# Shaping an antibody against ClpS

The antibody Fv studied here covers a mostly helical surface of ClpS, the ATP-dependent Clp protease adapter protein from Bdellovibrio sp. On this surface, aromatic and aliphatic side chains lie among charged ones. All structures and binding effects described here are computed estimates that only experiments could confirm.

Target: MSTRPLNNPDFDLDIDNETEEPKQYKVLLMNDDYTPMDFVIFVLKKFFNKNETDAYQIMLDVHNKGSGLCGIYTFEVAESKVSQVNQFSKANQHPLTATLEEM

Starting design: VH: QVQLVQSGAEVKKPGASVKVSCKASGYTFTDDTMQWVRQAPGQGLEWMGEIFPSVGEAEYTENFKDRVTMTRDTSTSTVYMELSSLRSEDTAVYYCARFPYGPEKLLTLDVWGQGTLVTVSS VL: DIQMTQSPSSLSASVGDRVTITCGASENIDDNLNWYQQKPGKAPKLLIYGASSLEDGVPSRFSGSGSGTDFTLTISSLQPEDFATYYCQNTKELPLTFGQGTKVEIK

Modelled complex:
């Protein structure tokens, strides 16, 4: 939604000439000591459409590196993915969380 | 020692249902998925689907999704496969097999149950 | 779905022969391929995982090779106990499809 004024006589100096490319955000799964491995795999397959091998590699990254990159999206999509994962984890009583981070 | 023990052989009539159990021992039941594979007499192996024990969700092949239900009971470390609306071509040995996510044996069916023969005849 | 095609469907060979079984995938699966051995009346047994890694306890005469779409199981010196049917399996994505099998008979 644009909130820019319709009446813009001073916009000859308009800095809105910047590229309107949407900023992209990483969605990360965060490590914890309690979430079962098959649950992490399920989340990756269900919410991020990962195949068997990609889901497994991301799960290993979560375990070994503290976080795993699930995908790169616009803010609104990234926020939706984070919300879906965190709600699903809570509903299943697991501490697994997702976060988003600007690229 | 990882072990998968399945329920015994069954004889069914067309149109009935069968529920095969697979009891797991020797590992953390909720760490790995359980897969189901069947084999008709003289035929090859056919992957049917998988279940995630920690969440109780399953994925099925297109061929079976309308007739198969996979469930689990974490208190007994047991998975179940129920196939409904049986036909004579469902006569097969049904196997459960573990699909581990451990670091050493990636993406393998490393331990198999002994198989359960289901015979569908009129 | 990824289709797995084995060749040959059956073969007959003498003890000591080198036996080669091939498996083709309908699309690239990198090295996500397993090989299983099944003897009559028994469950399948894992032999090779990740295209080329030998499962513990499997004799060293078994080996696997290939990547992408073309894979090979080799038995360097066939033994009488190797009479069995061999299956390849895709593990890259669901469904985890099997090849149709290769029956090995000792002549």
């Amino acid at each position: 939604m644009s909130t820019r004024p319709l009446n813009n006589p001073d916009f000859d100096l308009d800095i809105d000439n910047e590229t309107e490319e949407p900023k992209q955000y990483k969605v990360l799964l965060m490590n914890d000591d309690y979430t079962p491995m098959d649950f992490v795999i399920f989340v990756l397959k269900k919410f991020f459409n990962k195949n068997e091998t990609d889901a497994y590699q991301i799960m290993l990254d979560v375990h070994n590196k503290g976080s795993g990159l699930c995908g790169i999206y616009t803010f609104e999509v990234a926020e939706s993915k984070v919300s879906q994962v965190n709600q699903f984890s809570k509903a299943n009583q697991h501490p697994l969380t997702a976060t988003l981070e600007e690229m | 020692q990882v072990q998968l023990v399945q329920s015994g052989a069954e004889v069914k009539k067309p149109g009935a249902s069968v529920k095969v159990s697979c009891k797991a021992s020797g590992y953390t039941f909720t760490d790995d998925t359980m897969q189901w594979v069947r084999q008709a007499p003289g035929q090859g192996l056919e992957w049917m689907g998988e279940i995630f024990p920690s969440v109780g969700e399953a994925e099925y092949t297109e061929n079976f999704k309308d007739r198969v239900t996979m469930t689990r009971d974490t208190s007994t470390s047991t998975v179940y496969m129920e196939l409904s609306s049986l036909r004579s071509e469902d006569t097969a040995v049904y196997y459960c097999a573990r699909f581990p996510y451990g670091p050493e044996k990636l993406l393998t069916l490393d331990v198999w149950g002994q198989g359960t023969l289901v015979t569908v005849s009129s | 779905d990824i289709q797995m095609t084995q060749s040959p469907s059956s073969l007959s060979a003498s003890v000591g022969d080198r036996v080669t079984i091939t498996c083709g995938a309908s699309e690239n699966i990198d090295d996500n391929l397993n090989w299983y051995q099944q003897k009559p009346g028994k469950a399948p047994k894992l032999l090779i995982y990740g295209a080329s890694s030998l499962e513990d306890g499997v004799p060293s005469r078994f080996s696997g090779s290939g990547s992408g779409t073309d894979f090979t199981l080799t038995i360097s010196s066939l033994q009488p106990e190797d009479f069995a049917t061999y299956y390849c399996q895709n593990t890259k994505e669901l469904p985890l499809t099997f090849g149709q099998g290769t029956k090995v008979e000792i002549k």

Numbering is sequential along each chain. Antibody residues are marked heavy or light, and all others belong to ClpS. Each candidate is built from and compared with the reference, the best design so far.

## 1. Heavy p.Asp32Ser and heavy p.Leu107Gln

Heavy Asp32 in CDR-H1 grazes Asp38, while heavy Leu107 in CDR-H3 rests against Glu52, Thr53 and Tyr56. The pair of changes is predicted to stabilize the complex, and this candidate becomes the reference.

Heavy Gln107 keeps the Tyr56 contact and hydrogen-bonds to the Glu52 backbone, and the light chain gains hydrogen bonds to Thr53. Heavy Ser32 removes a negative charge near Asp38. Either change could be responsible.

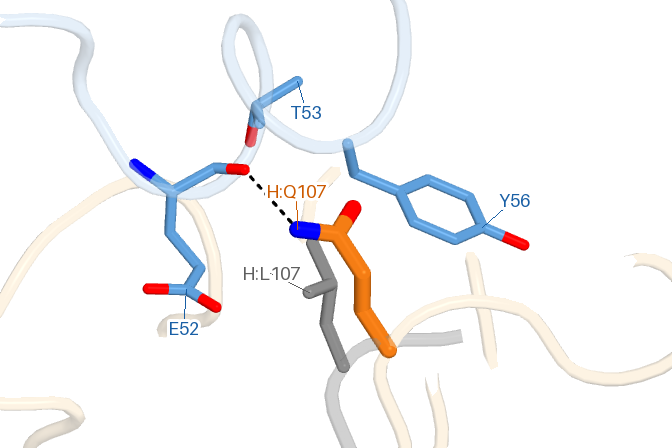
Heavy p.Leu107Gln beside Glu52, Thr53 and Tyr56, with the old side chain gray, the new one orange and target residues blue. These views use one predicted model apiece and draw its polar contacts as dashes; a bond that most other predictions lack is treated as absent in the text.

## 2. Heavy p.Asp31Glu and heavy p.Lys105Leu

Heavy Asp31 only brushes Met37, and heavy Lys105 bonds to Tyr56 through its backbone. The computed effect is about neutral, so the reference stands.

Both contacts persist, probably because neither depends much on the side chain.

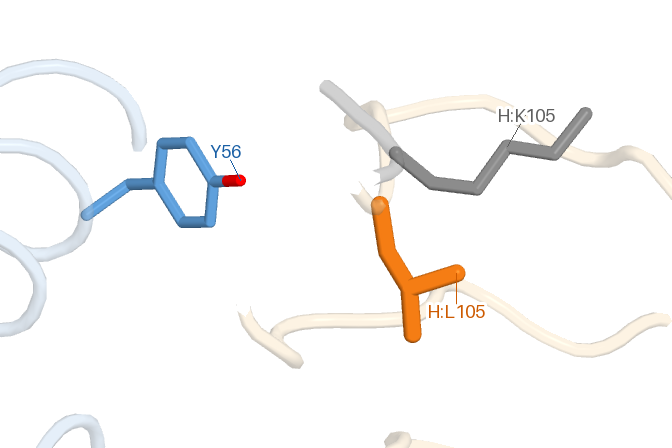
Heavy p.Lys105Leu beside Tyr56.

## 3. Heavy p.Phe99His and heavy p.Lys105Trp

In CDR-H3, heavy Phe99 lies against Glu52 and heavy Lys105 makes its backbone bond to Tyr56. This candidate is computed to be unfavorable and is dropped.

Heavy Trp105 keeps the bond, but heavy His99 scarcely reaches Glu52. Lost packing or the bulk of tryptophan may account for the cost.

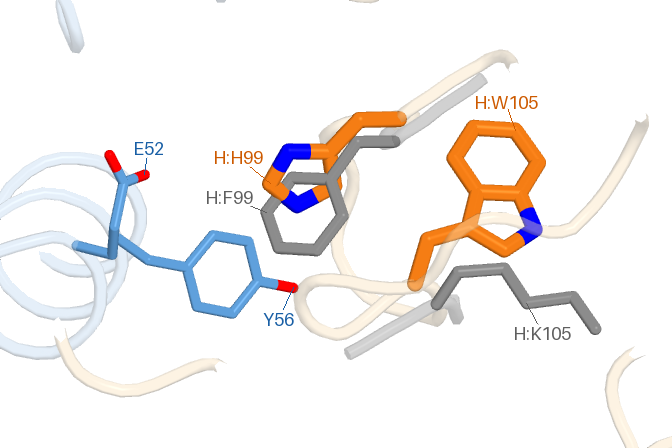
Heavy p.Lys105Trp and p.Phe99His with Glu52 and Tyr56.

## 4. Heavy p.Phe52Leu and light p.Glu93Ala

Heavy Phe52 in CDR-H2 nestles among Asp38, Ile41, Phe42 and Lys45, whereas light Glu93 in CDR-L3 skims Asn51 and Glu52. The changes are predicted to destabilize the complex greatly and are discarded.

Light Ala93 stays peripheral, while heavy Leu52 loses Ile41 and Lys45. Leucine probably cannot cover the helix as the broad ring does.

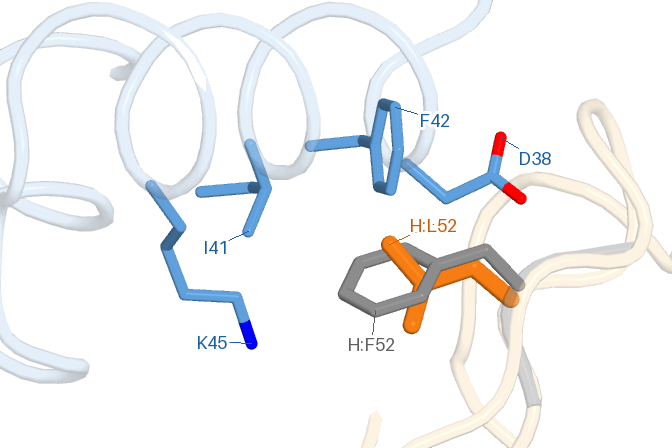
Heavy p.Phe52Leu with Asp38, Ile41, Phe42 and Lys45.

## 5. Heavy p.Pro53Ile and heavy p.Val55Tyr

In CDR-H2, heavy Pro53 grazes Asp38 and heavy Val55 meets Phe39, Phe42 and Phe88. The result is computed to be strongly unfavorable, leaving the reference in place.

Heavy Tyr55 additionally reaches Asn92. Heavy Ile53 gains a backbone bond to Asp38, but heavy Thr30 loses its own. Removing proline may reshape the loop, or tyrosine may crowd the aromatic cluster.

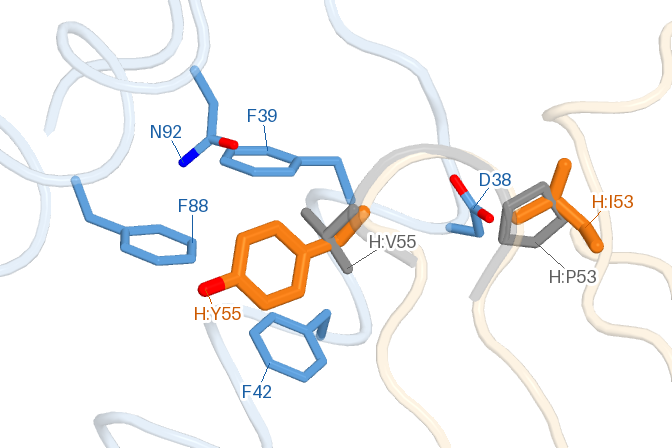
Heavy p.Val55Tyr and p.Pro53Ile with Asp38, Phe39, Phe42, Phe88 and Asn92.

## 6. Heavy p.Thr30Leu and light p.Glu93Asp

Heavy Thr30 touches Pro36 and shares a backbone hydrogen bond with Asp38, while light Glu93 skims Asn51 and Glu52. Predicted stability is essentially unchanged, and the reference stays.

Heavy Leu30 preserves both contacts, suggesting some tolerance at this position. Light Asp93 settles against Asn51 without evident benefit.

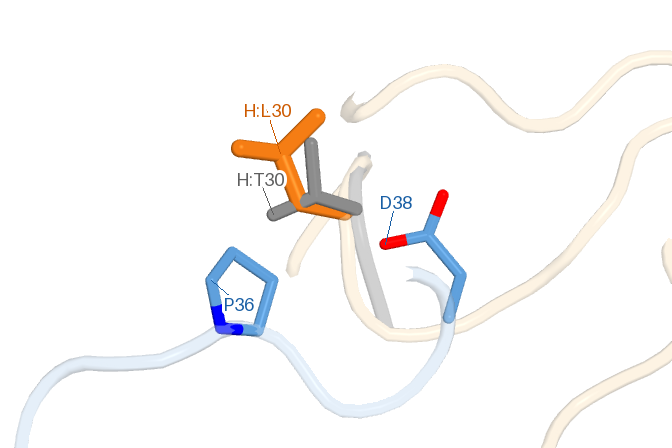
Heavy p.Thr30Leu beside Pro36 and Asp38.

## 7. Heavy p.Ser54Gly and heavy p.Tyr101Met

Heavy Ser54 touches Pro36 and hydrogen-bonds to Asp38 and the Phe39 backbone. Heavy Tyr101 lies against Asp38, Ile41 and Tyr56 and hydrogen-bonds to Glu52. Together the changes are predicted to destabilize the complex severely, and neither is kept.

Heavy Gly54 retains only a backbone bond to Asp38, and heavy Met101 loses Glu52 and Tyr56. Removing both hydroxyl groups likely dismantles a polar network, though their shares of the cost cannot be separated.

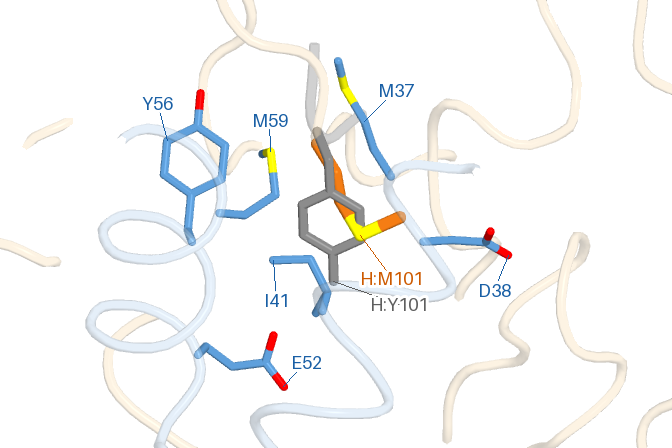
Heavy p.Tyr101Met with Met37, Asp38, Ile41, Glu52, Tyr56 and Met59.

## 8. Heavy p.Gln107Leu and light p.Leu94Gln

Heavy Gln107 bonds to the Glu52 backbone and touches Tyr56, while light Leu94 brushes Lys45 and Glu52. The candidate is computed to be roughly neutral and is not adopted.

Heavy Leu107 trades the bond for packing against Thr53, light Gln94 remains marginal, and heavy Glu59 gains a salt bridge to Lys45. The glutamine's bond thus appears dispensable, or its loss is compensated.

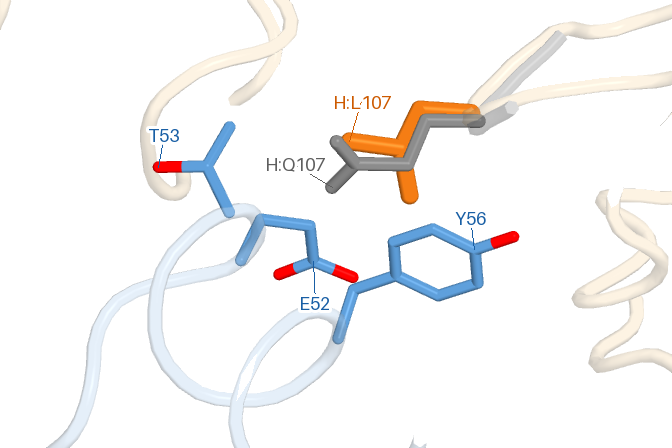
Heavy p.Gln107Leu beside Glu52, Thr53 and Tyr56.

## 9. Heavy p.Gly102Trp and heavy p.Glu104Gly

In CDR-H3, heavy Gly102 makes a backbone bond to Tyr56, and heavy Glu104 has no lasting target contact. This combination is computed to be favorable and becomes the reference.

Heavy Trp102 keeps the bond and reaches Met37, heavy Gly104 grazes Tyr56, and heavy Pro103 now meets Leu60. The gain may reflect added packing or a loop that settles better with glycine.

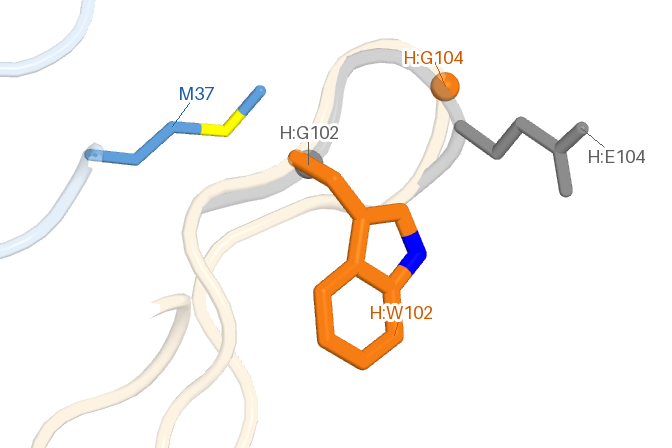
Heavy p.Gly102Trp and p.Glu104Gly with Met37.

## 10. Heavy p.Thr30Ser and heavy p.Tyr101Val

Heavy Thr30 engages Pro36 and Asp38, while heavy Tyr101 spans Asp38, Ile41, Glu52 and Tyr56. The pair is predicted to destabilize the complex and is set aside.

Heavy Ser30 loses the backbone bond. Heavy Val101 adds Met37 and Met59 but cannot bond to Glu52, and heavy Pro103 leaves Met37, Leu60 and His63. These losses apparently outweigh the new hydrophobic contacts.

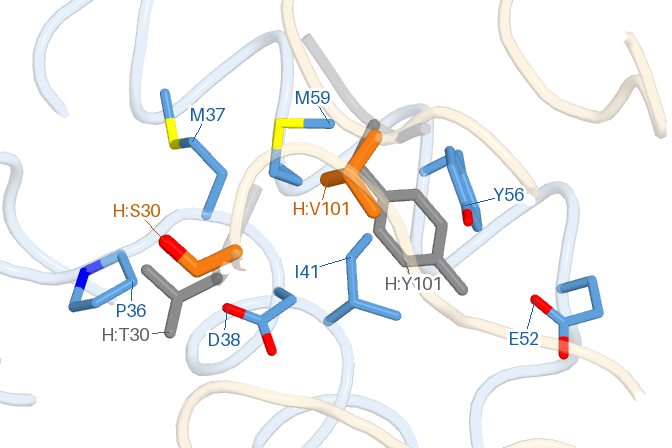
Heavy p.Tyr101Val and p.Thr30Ser with Pro36, Met37, Asp38, Ile41, Glu52, Tyr56 and Met59.

## 11. Heavy p.Tyr101Lys and heavy p.Trp102Gly

Heavy Tyr101 links Asp38 and Ile41 to Glu52 and Tyr56, and heavy Trp102 covers Met37 and bonds to Tyr56. The outcome is computed to be unfavorable, so the reference holds.

Heavy Lys101 meets Met37 and forms a salt bridge with Glu52 but leaves Tyr56. Heavy Gly102 keeps only its backbone bond, and heavy Gln107 loses its bond to Glu52. A charge pair may be a poor substitute for aromatic packing here.

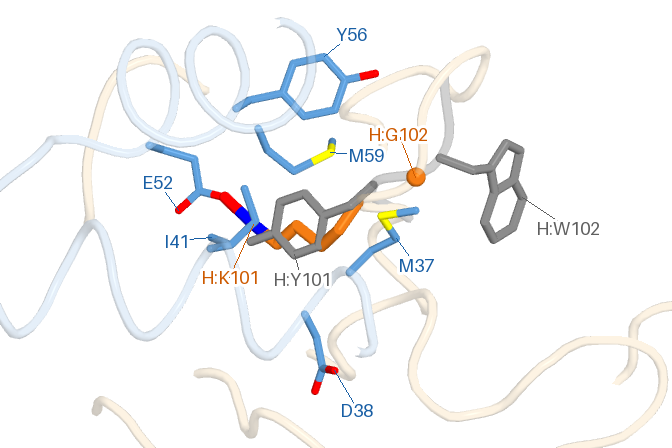
Heavy p.Tyr101Lys and p.Trp102Gly with Met37, Asp38, Ile41, Glu52, Tyr56 and Met59.

## 12. Heavy p.Trp102Thr and light p.Leu94Thr

Heavy Trp102 contacts Met37 and Tyr56, and light Leu94 now rests on Glu52. These changes are predicted to stabilize the complex, giving a new reference.

Heavy Thr102 gives up Met37 but keeps the backbone bond to Tyr56, so the large ring seems unnecessary. Light Thr94 offers Glu52 a more polar neighbor, and heavy Glu59 pairs with Lys45. Either might help.

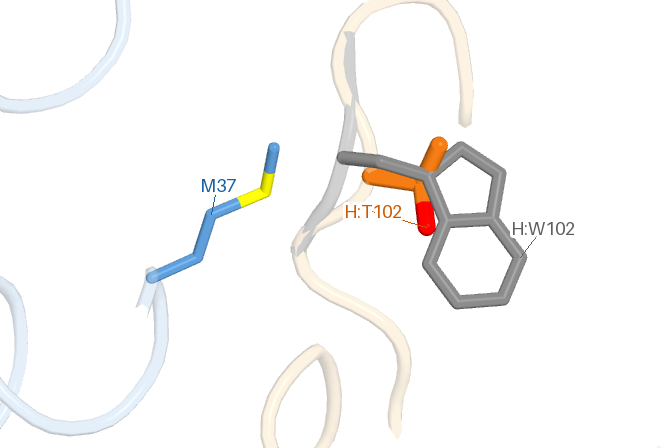
Heavy p.Trp102Thr beside Met37.

## 13. Heavy p.Asp31Arg and heavy p.Pro53Ile

Heavy Asp31 brushes Met37, and heavy Pro53 now sits against Asp38. The candidate is computed to be unfavorable and is not retained.

Heavy Arg31 finds no stable partner, and heavy Tyr101 loses its bond to Glu52. As in candidate 5, heavy Ile53 bonds to Asp38 while heavy Thr30 loses its bond, hinting that proline helps organize these loops.

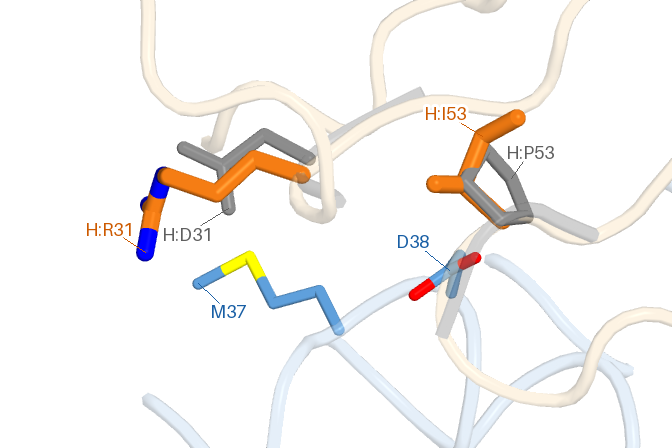
Heavy p.Pro53Ile and p.Asp31Arg with Met37 and Asp38.

## 14. Heavy p.Phe52His and heavy p.Pro103Ser

Heavy Phe52 contacts Asp38, Ile41 and Phe42, while heavy Pro103 fits against Met37, Leu60 and His63. Replacing them is predicted to destabilize the complex, so both stay.

Heavy His52 hydrogen-bonds to Asp38 and Lys45 but loses Ile41, and the heavy Glu59 salt bridge disappears. Heavy Ser103 only skims Tyr56 and Leu60. The new bonds probably cannot repay the lost nonpolar contact.

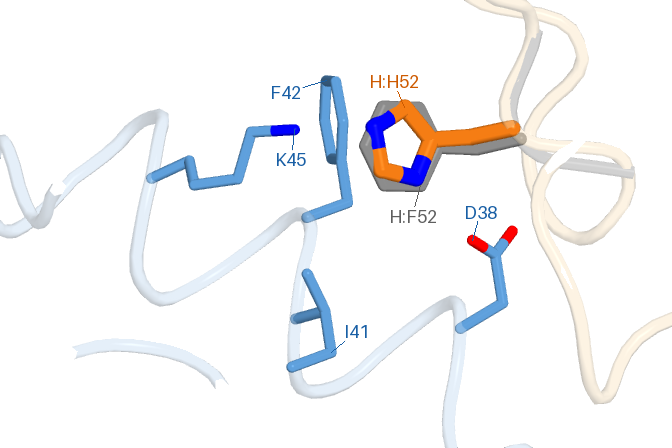
Heavy p.Phe52His with Asp38, Ile41, Phe42 and Lys45.

## 15. Heavy p.Glu50Gln and heavy p.Gln107Trp

Heavy Glu50 in CDR-H2 forms a salt bridge with Lys45 but lies near the like-charged Glu52. Heavy Gln107 engages the Glu52 backbone and Tyr56. This pairing is computed to be highly unfavorable and is rejected.

Heavy Gln50 exchanges the salt bridge for a hydrogen bond to Glu52. Heavy Trp107 lies against Thr53 and Tyr56 without the glutamine's bond, and heavy Tyr101 and heavy Lys105 lose their bonds too. Lost charge pairing and a crowded CDR-H3 are both plausible causes.

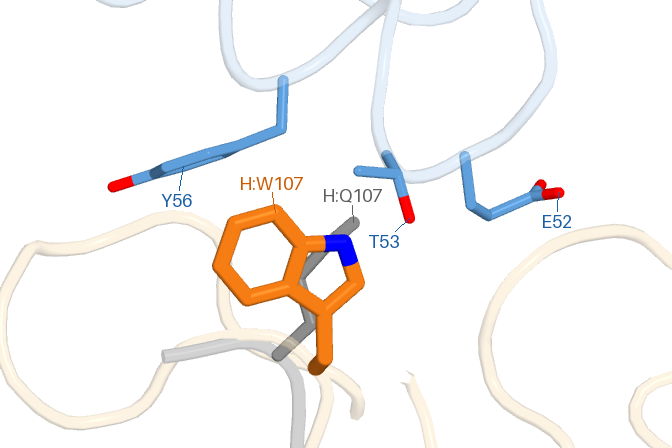
Heavy p.Gln107Trp beside Glu52, Thr53 and Tyr56.

## What ClpS wants from a binder

Candidate 12 is the best overall, with a confidently modelled interface and a complex predicted to be far more stable than at the start. It carries heavy p.Asp32Ser, p.Gly102Thr, p.Glu104Gly and p.Leu107Gln, together with light p.Leu94Thr.

Final design: VH: QVQLVQSGAEVKKPGASVKVSCKASGYTFTDSTMQWVRQAPGQGLEWMGEIFPSVGEAEYTENFKDRVTMTRDTSTSTVYMELSSLRSEDTAVYYCARFPYTPGKLQTLDVWGQGTLVTVSS VL: DIQMTQSPSSLSASVGDRVTITCGASENIDDNLNWYQQKPGKAPKLLIYGASSLEDGVPSRFSGSGSGTDFTLTISSLQPEDFATYYCQNTKETPLTFGQGTKVEIK

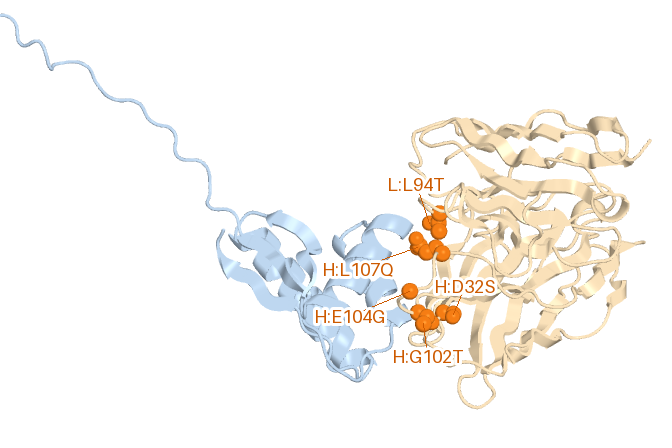
The final complex, with ClpS pale blue, the antibody pale orange and side chains that differ from the start as orange spheres.

The predictions favor an interface carried by CDR-H2 and CDR-H3, although paired changes leave each residue's role an inference. The hydrophobic patches suit an aromatic heavy Phe52 against Ile41 and Phe42, a compact heavy Val55 at the phenylalanine cluster, and heavy Pro103 against Met37 and Leu60. The charged sites suit the hydroxyl of heavy Ser54 at Asp38, acidic heavy Glu50 at Lys45, and heavy Tyr101, the only residue tried there that engages both Glu52 and Tyr56.

Around this core, the predictions favor small or polar residues at heavy 32, 102 and 104 and light 94, with glutamine or leucine at heavy 107. They argue against replacing heavy Pro53, adding large rings at heavy 55 or 107, and giving up aromatic packing for an extra hydrogen bond or salt bridge.